# Side-chain changes in a minibinder against HypA

## The surface covered by the binder

The binder covered a surface of the bacterial hydrogenase maturation factor HypA made up of the N-terminal helix, a neighbouring helix and the edge of the C-terminal strand. The 67-residue minibinder paired its second strand with that edge and laid its three helices across the helical face.

Target sequence: MHELSVTQGLVDMLVEEAEKRKVKKVTKVTVVIGELTGIESESVKFYFDILTENTVAEGAELVFKIVRAQFKCTQCGNVFERSNFTFKCPVCGGQGVLIDKRGKEFYIESIEVE

Starting binder sequence: QYSVEEKNDDGVTVIRYRWTYEDIMARKREMKRKGYTSMRRRLRKALKKAEPGSERYRAILEILAQL

Predicted starting complex, target first:
């Protein structure tokens, strides 16, 4: 279950960082998720709420920023986002290639604390 | 690993990070090696509050089983 595994690691780092900084409360956590990771934000939220109970992050708002994958057509150079399940260029039908690994991100961007 | 502390327009302290997936998974491996004593304790406390048979209750049991 990769959402549980990732969320465990997230919470581990968050709690350690909050303890190191001696914050009173973590009130918000902003997470960036690339669409190609397959990570469902609702599952992350579910596990986060469970794993943070009785920590300084209990009740914190989880905000998700979703990063869309971008492809460049090898035939015509058109830049497009994936529609449904195709990598085909919507202009010419040529093969799309992923730009700069966009859409494979997963990271903590920021937290808000008291 | 860099962090920047600042205040937003409402006076709230915001800390910005670059915790990548690799950083997160490395931390998880370290905590697993150490046995997750604190997380087990917190989850057992949460289990006592959860309604038996609920989705939350079953999830806590599953997490505890795999720690």
């Amino acid at each position: 279950m990769h959402e549980l595994s990732v969320t465990q690691g997230l919470v581990d780092m968050l709690v350690e960082e909050a303890e190191k900084r001696k914050v009173k409360k973590v009130t918000k956590v902003t997470v960036v998720i690339g669409e190609l990771t397959g990570i469902e934000s609702e599952s992350v939220k579910f596990y986060f709420d469970i794993l943070t109970e009785n920590t300084v992050a209990e009740g914190a708002e989880l905000v998700f920023k979703i990063v869309r994958a971008q492809f460049k057509c090898t035939q015509c150079g058109n830049v497009f986002e994936r529609s449904n399940f195709t990598f085909k260029c919507p202009v010419c039908g040529g093969q799309g290639v992923l730009i700069d690994k966009r859409g494979k991100e997963f990271y903590i961007e920021s937290i808000e604390v008291e | 690993q860099y962090s920047v502390e600042e205040k937003n327009d409402d006076g709230v302290t915001v800390i910005r990070y670059r915790w990548t997936y690799e950083d997160i998974m490395a931390r998880k491996r370290e905590m697993k090696r150490k046995g997750y004593t604190s997380m087990r304790r917190r989850l057992r406390k949460a289990l006592k509050k959860a309604e038996p048979g609920s989705e939350r209750y079953r999830a806590i049991l599953e997490i505890l089983a795999q720690l």

All structures and binding outcomes described here were predicted by a model, and none was measured. Each mutant was made from the best design at that point, called the baseline, and compared with it.

## The target's N-terminal helix

The mutation R27->A shortened an arginine in binder helix 1 that lay against target D12 and M13 and formed a salt bridge with target E16. By the model, the mutant was about as likely to bind as the starting design, which remained the baseline. Alanine touched only target M13, suggesting that the salt bridge contributed little, as is common for charge pairs exposed to water.

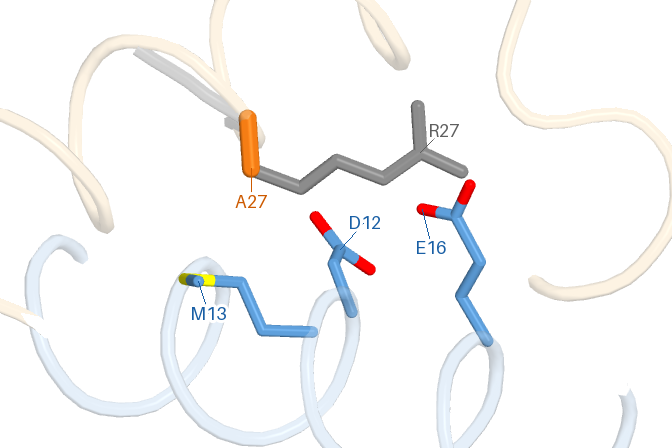
R27->A beside target D12, M13 and E16, with the old side chain in gray, the new one in orange and target residues in blue. Only one of the repeated predictions is pictured each time, with dashes for its possible hydrogen bonds; the description keeps to bonds found in a majority of the models.

At the next position, K28->Y replaced a lysine that rested on target S5, Q8 and G9. The model found this mutant more likely to bind, and it became the baseline. Tyrosine kept target S5 and Q8, while binder I24 gained contact with target V6 and I108, and binder M25 with target S5. Some polar contacts elsewhere were lost, but the rigid ring may have seated helix 1 better than the flexible lysine had.

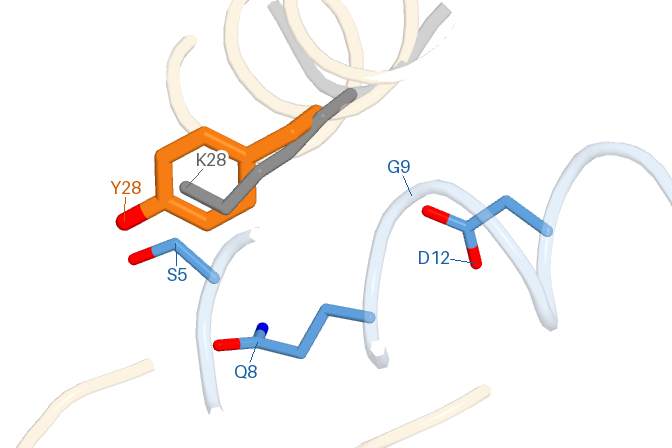
K28->Y with target S5, Q8, G9 and D12.

R27->Y put a ring in place of the arginine that contacted target D12, M13 and E16. Predicted binding became far less likely, and arginine was retained. Tyrosine touched the same residues and hydrogen-bonded to target E16, but binder D23 lost target M13 and binder I24 lost target I108. Since alanine had been tolerated here, the ring's bulk probably mattered more than the missing charge.

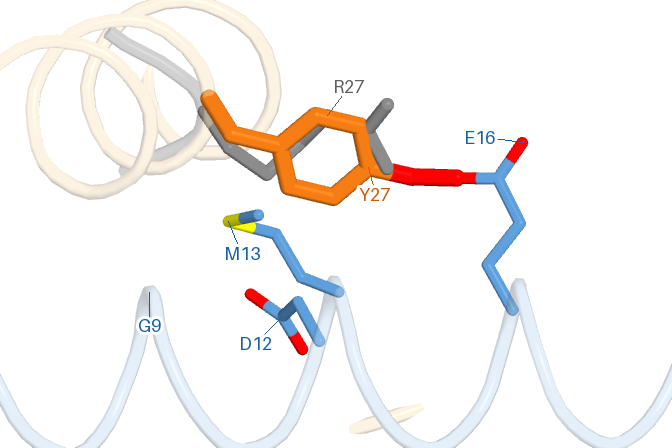
R27->Y with target G9, D12, M13 and E16.

## The strand edge and the end of the target's second helix

R18->N altered a binder loop residue that leaned on target Y107. The modelled likelihood of binding hardly moved, so the baseline stood. Asparagine only grazed target I108, which implied that the contact with target Y107 was dispensable.

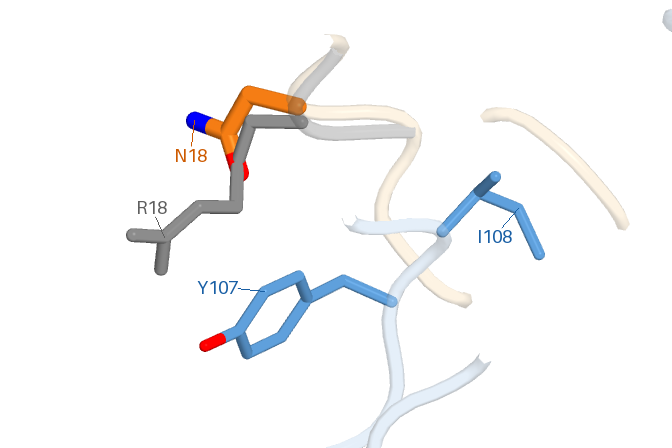
R18->N near target Y107 and I108.

In binder helix 2, A46->M lengthened an alanine that touched target E53. The model rated the mutant about as likely to bind as the baseline, and it was not adopted. Methionine reached target I50 as well as E53, but binder R56 lost target I50 and binder E55 lost target F46. The gains and losses may have cancelled.

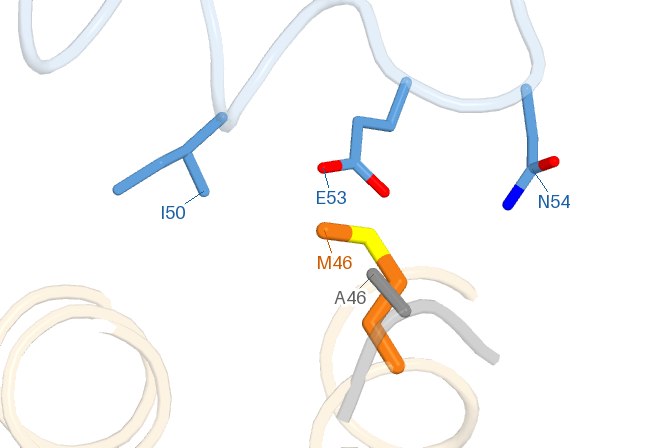
A46->M with target I50, E53 and N54.

One turn earlier, R42->K exchanged an arginine that hydrogen-bonded to the backbone of target L51 and lay along target N54 and T55. This mutant was less likely to bind, by the model, and was set aside. Lysine bonded to the backbone of target L51 and E53 but no longer rested on N54 or T55, and binder M39 and L43 lost target Q8 and L51, respectively. Positive charge alone seemed insufficient, perhaps because arginine's flat guanidinium group also offers a packing surface.

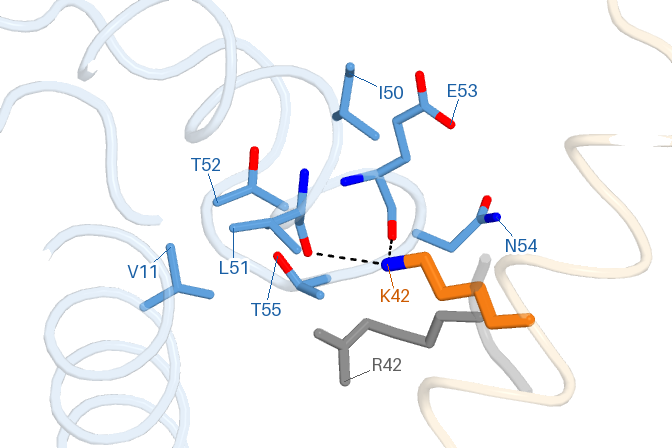
R42->K with target L51, E53, N54 and T55 among the surrounding residues.

## Along the target's C-terminal strand

Y21->N changed a tyrosine in binder helix 1 that contacted target H2, V6 and F106 and shared a backbone hydrogen bond with F106. The model judged binding far less likely, and the baseline kept its tyrosine. Asparagine made no lasting contact with the target, and binder Y17 lost its hydrogen bonds to target E17 and R21. A small polar side chain probably could not cover this largely hydrophobic patch or hold the backbone in place.

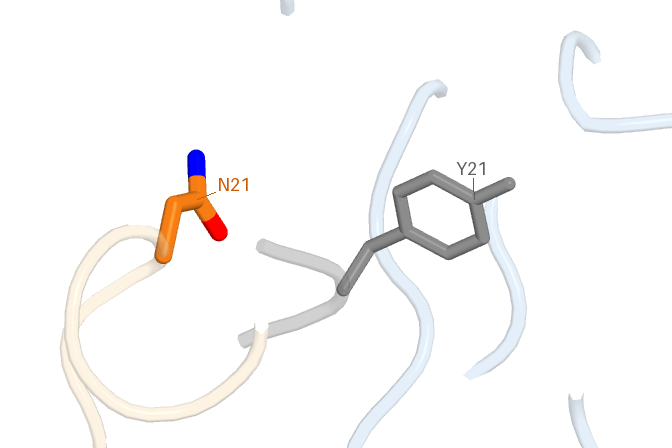
Y21->N, with the old binder laid onto the new pose and no target residue near enough to draw.

Y17->M replaced a binder loop tyrosine that hydrogen-bonded to target E17 and R21, touched target E17 and I111, and paired with the backbone of target E109. The mutant was more likely to bind in the prediction and became the baseline, now carrying both Y28 and M17. Methionine preserved the backbone bond and lay against target I108 and I111, while binder W19 gained target L10. A flexible nonpolar chain apparently suited these isoleucines well enough to outweigh the lost hydrogen bonds.

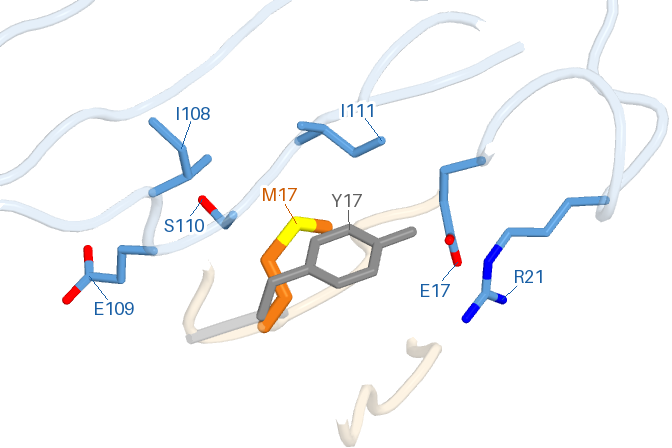
Y17->M with target E17, R21, I108, E109 and I111.

On binder strand 2, I15->N substituted an isoleucine that contacted target R21, I111 and V113 and paired with the backbone of I111. By the model, binding became less likely, so isoleucine stayed. Asparagine kept most of these interactions and added a hydrogen bond to target R21, but lost target V113. The new bond probably did not repay the cost of placing a polar amide against nonpolar side chains.

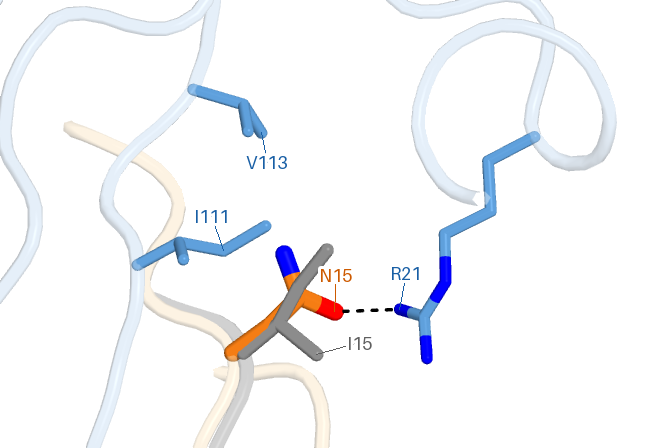
I15->N beside target R21, I111 and V113.

I24->N changed a residue of binder helix 1 that spanned V6, G9 and M13 on the target helix and F106 and I108 on the target strand. The resulting design was far less likely to bind, according to the model, and was discarded. Asparagine retained only target M13 and F106, and binder W19 lost both its contact with target L10 and its backbone bond to target I108. Isoleucine had likely plugged a hydrophobic groove between helix and strand, where an amide would find few polar partners.

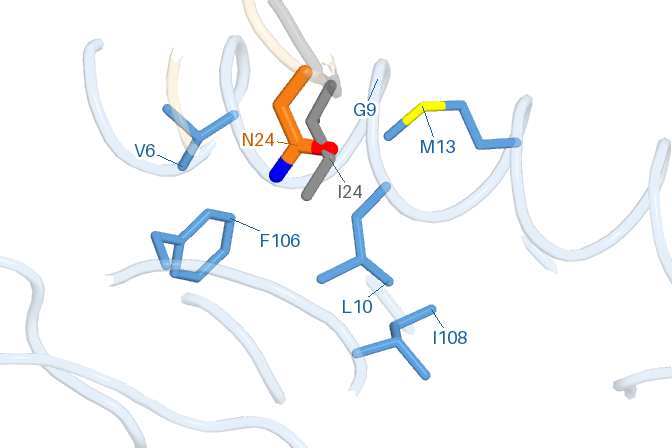
I24->N among target V6, G9, L10, M13, F106 and I108.

## The face of the target's second helix

In binder helix 3, E55->F replaced a glutamate that lay against target F46. The model saw essentially no change in the likelihood of binding, and the baseline was kept. Phenylalanine also touched target F46, while binder I63 lost target L51 and binder D23 lost target M13. Any benefit from bringing the aromatic rings together may have been offset by these losses.

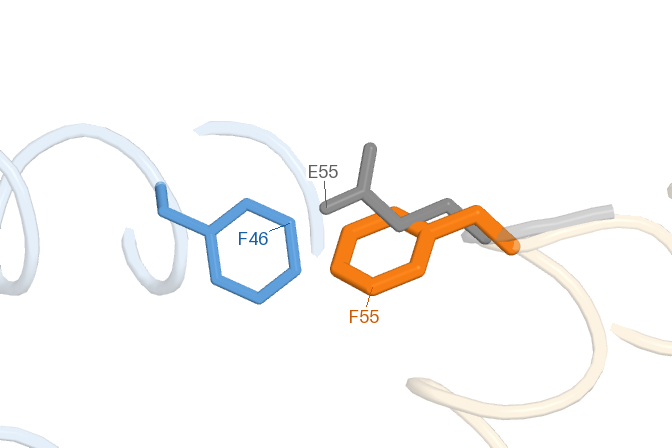
E55->F next to target F46.

K49->F removed a lysine in binder helix 2 that formed a salt bridge with target E53 in this baseline. Predicted binding was about as likely as before, and the mutation was not carried forward. Phenylalanine found no consistent partner on the target. This salt bridge therefore also appeared expendable, possibly because binder R56 paired with the same glutamate.

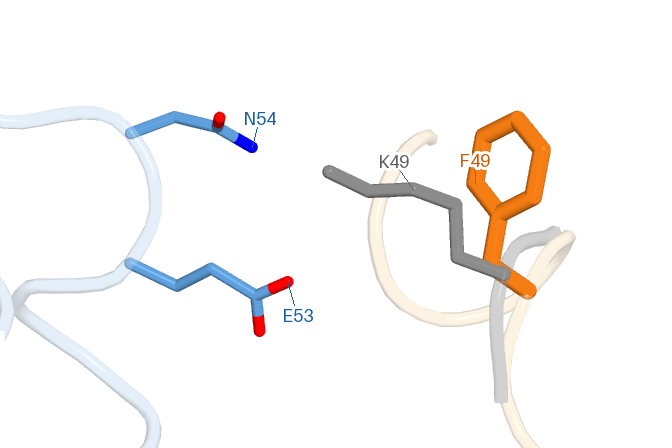
K49->F near target E53 and N54.

L43->Y enlarged a leucine of binder helix 2 that sat against target L51. The model rated this mutant less likely to bind, and leucine was retained. Tyrosine hydrogen-bonded to the backbone of target I50, but both it and binder M39 lacked contact with target L51. Although further hydrogen bonds formed elsewhere, they seemingly did not make up for the lost nonpolar fit.

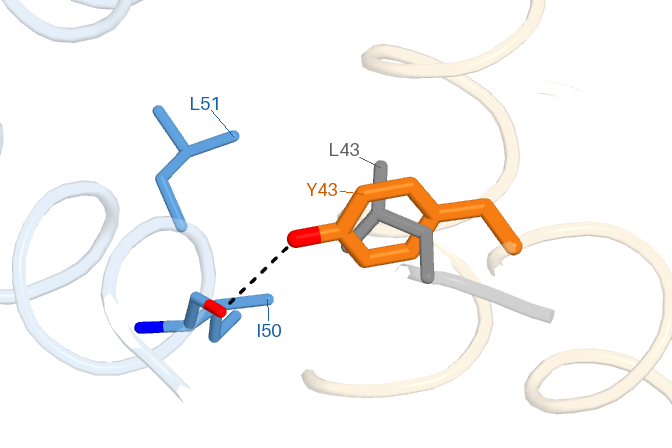
L43->Y with target I50 and L51.

## Across the two target helices

Y28->M exchanged the binder tyrosine that rested on target S5 and Q8. Binding was far less likely by the model, so the tyrosine remained. Methionine touched target S5 and G9 but not Q8, and binder Y36 lost its contact with target Q8 and its hydrogen bond to target D12. Both lysine and methionine had now fared worse than tyrosine, suggesting that this shallow surface favored a broad ring over a slender chain, whether charged or not.

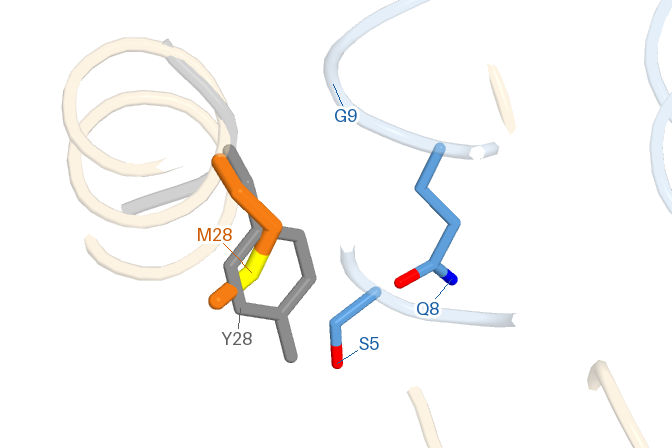
Y28->M with target S5, Q8 and G9.

Y21->L replaced the binder tyrosine that now contacted target H2, V6, I39 and F106. The mutant's predicted chance of binding was about level with that of the baseline, which stayed in place. Leucine held on to target V6 and F106 and to the backbone bond with F106. Set beside the asparagine result, this suggested that the position needed hydrophobic bulk but not necessarily a ring.

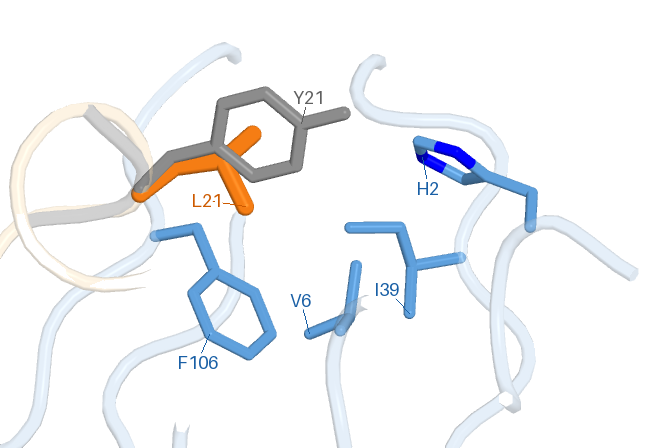
Y21->L with target H2, V6, I39 and F106.

In binder helix 2, M39->I altered a methionine that reached both target Q8 and target L51. The model made this mutant far less likely to bind, and it was rejected. Isoleucine only brushed target Q8 and D12, while binder L43 lost target L51 and binder R42 lost target N54. Although also hydrophobic, the shorter, branched side chain probably could not span the two target helices.

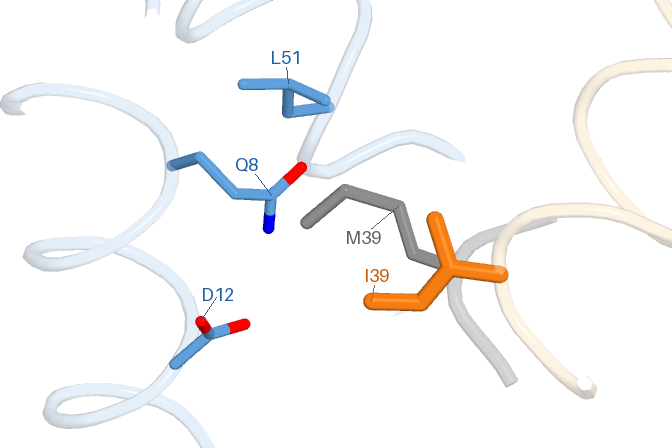
M39->I near target Q8, D12 and L51.

A46->I added bulk to a binder alanine that only skimmed target E53 in this baseline. By the model, binding was neither clearly more nor less likely, and alanine was kept. Isoleucine made fuller contact with target E53, but binder R56 lost target I50, as it had with methionine here. Larger residues at this position seemed to trade one contact for another.

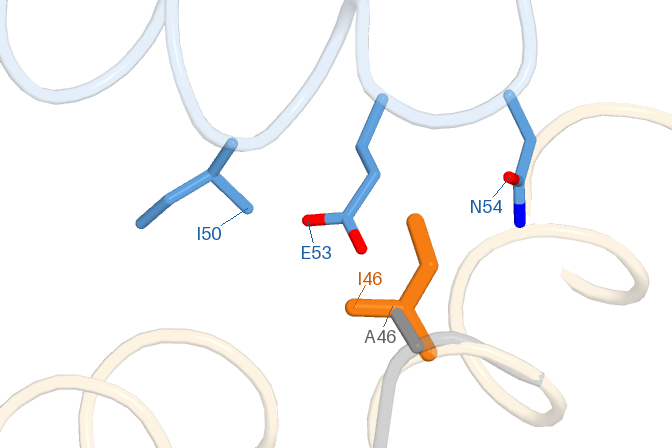
A46->I with target I50, E53 and N54.

## The interface as a whole

The best design carried K28->Y + Y17->M. By the model it was far more likely to bind than the starting design, and its interface was predicted with confidence.

Final binder sequence: QYSVEEKNDDGVTVIRMRWTYEDIMARYREMKRKGYTSMRRRLRKALKKAEPGSERYRAILEILAQL

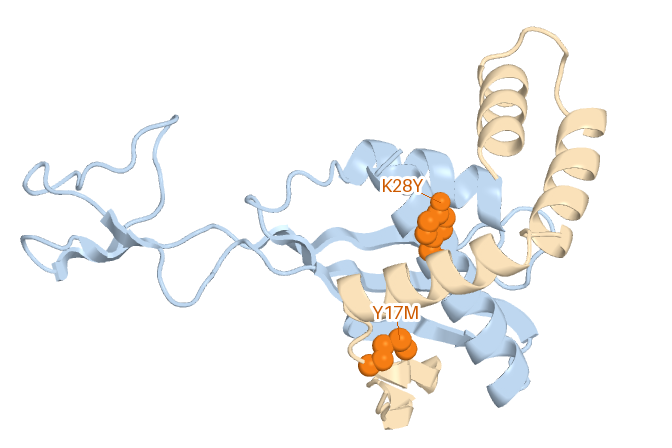
The whole final complex, with the target in pale blue, the binder in pale orange and the changed binder side chains M17 and Y28 as orange spheres.

Along the target's C-terminal strand, the predictions favored backbone pairing supported by nonpolar side chains: isoleucine at binder positions 15 and 24, methionine at 17, and tyrosine or leucine at 21. Binder W19 also lay between the target's helix and strand, although it was never mutated. On the helical face, the model preferred a tyrosine ring at binder position 28 over target S5 and Q8, a long methionine at 39 between target Q8 and L51, leucine at 43 against target L51, and arginine at 42 by the end of the target's second helix.

The substitutions tried at binder positions 18, 46, 49 and 55 made little difference, and position 27 tolerated alanine. The predictions disfavored asparagine at binder positions 15, 21 and 24, tyrosine at 27 and 43, methionine at 28, and even the conservative mutations M39->I and R42->K. Overall, they favored a binder whose side chains matched the shape of HypA's nonpolar surface over one that gave up that fit for extra hydrogen bonds.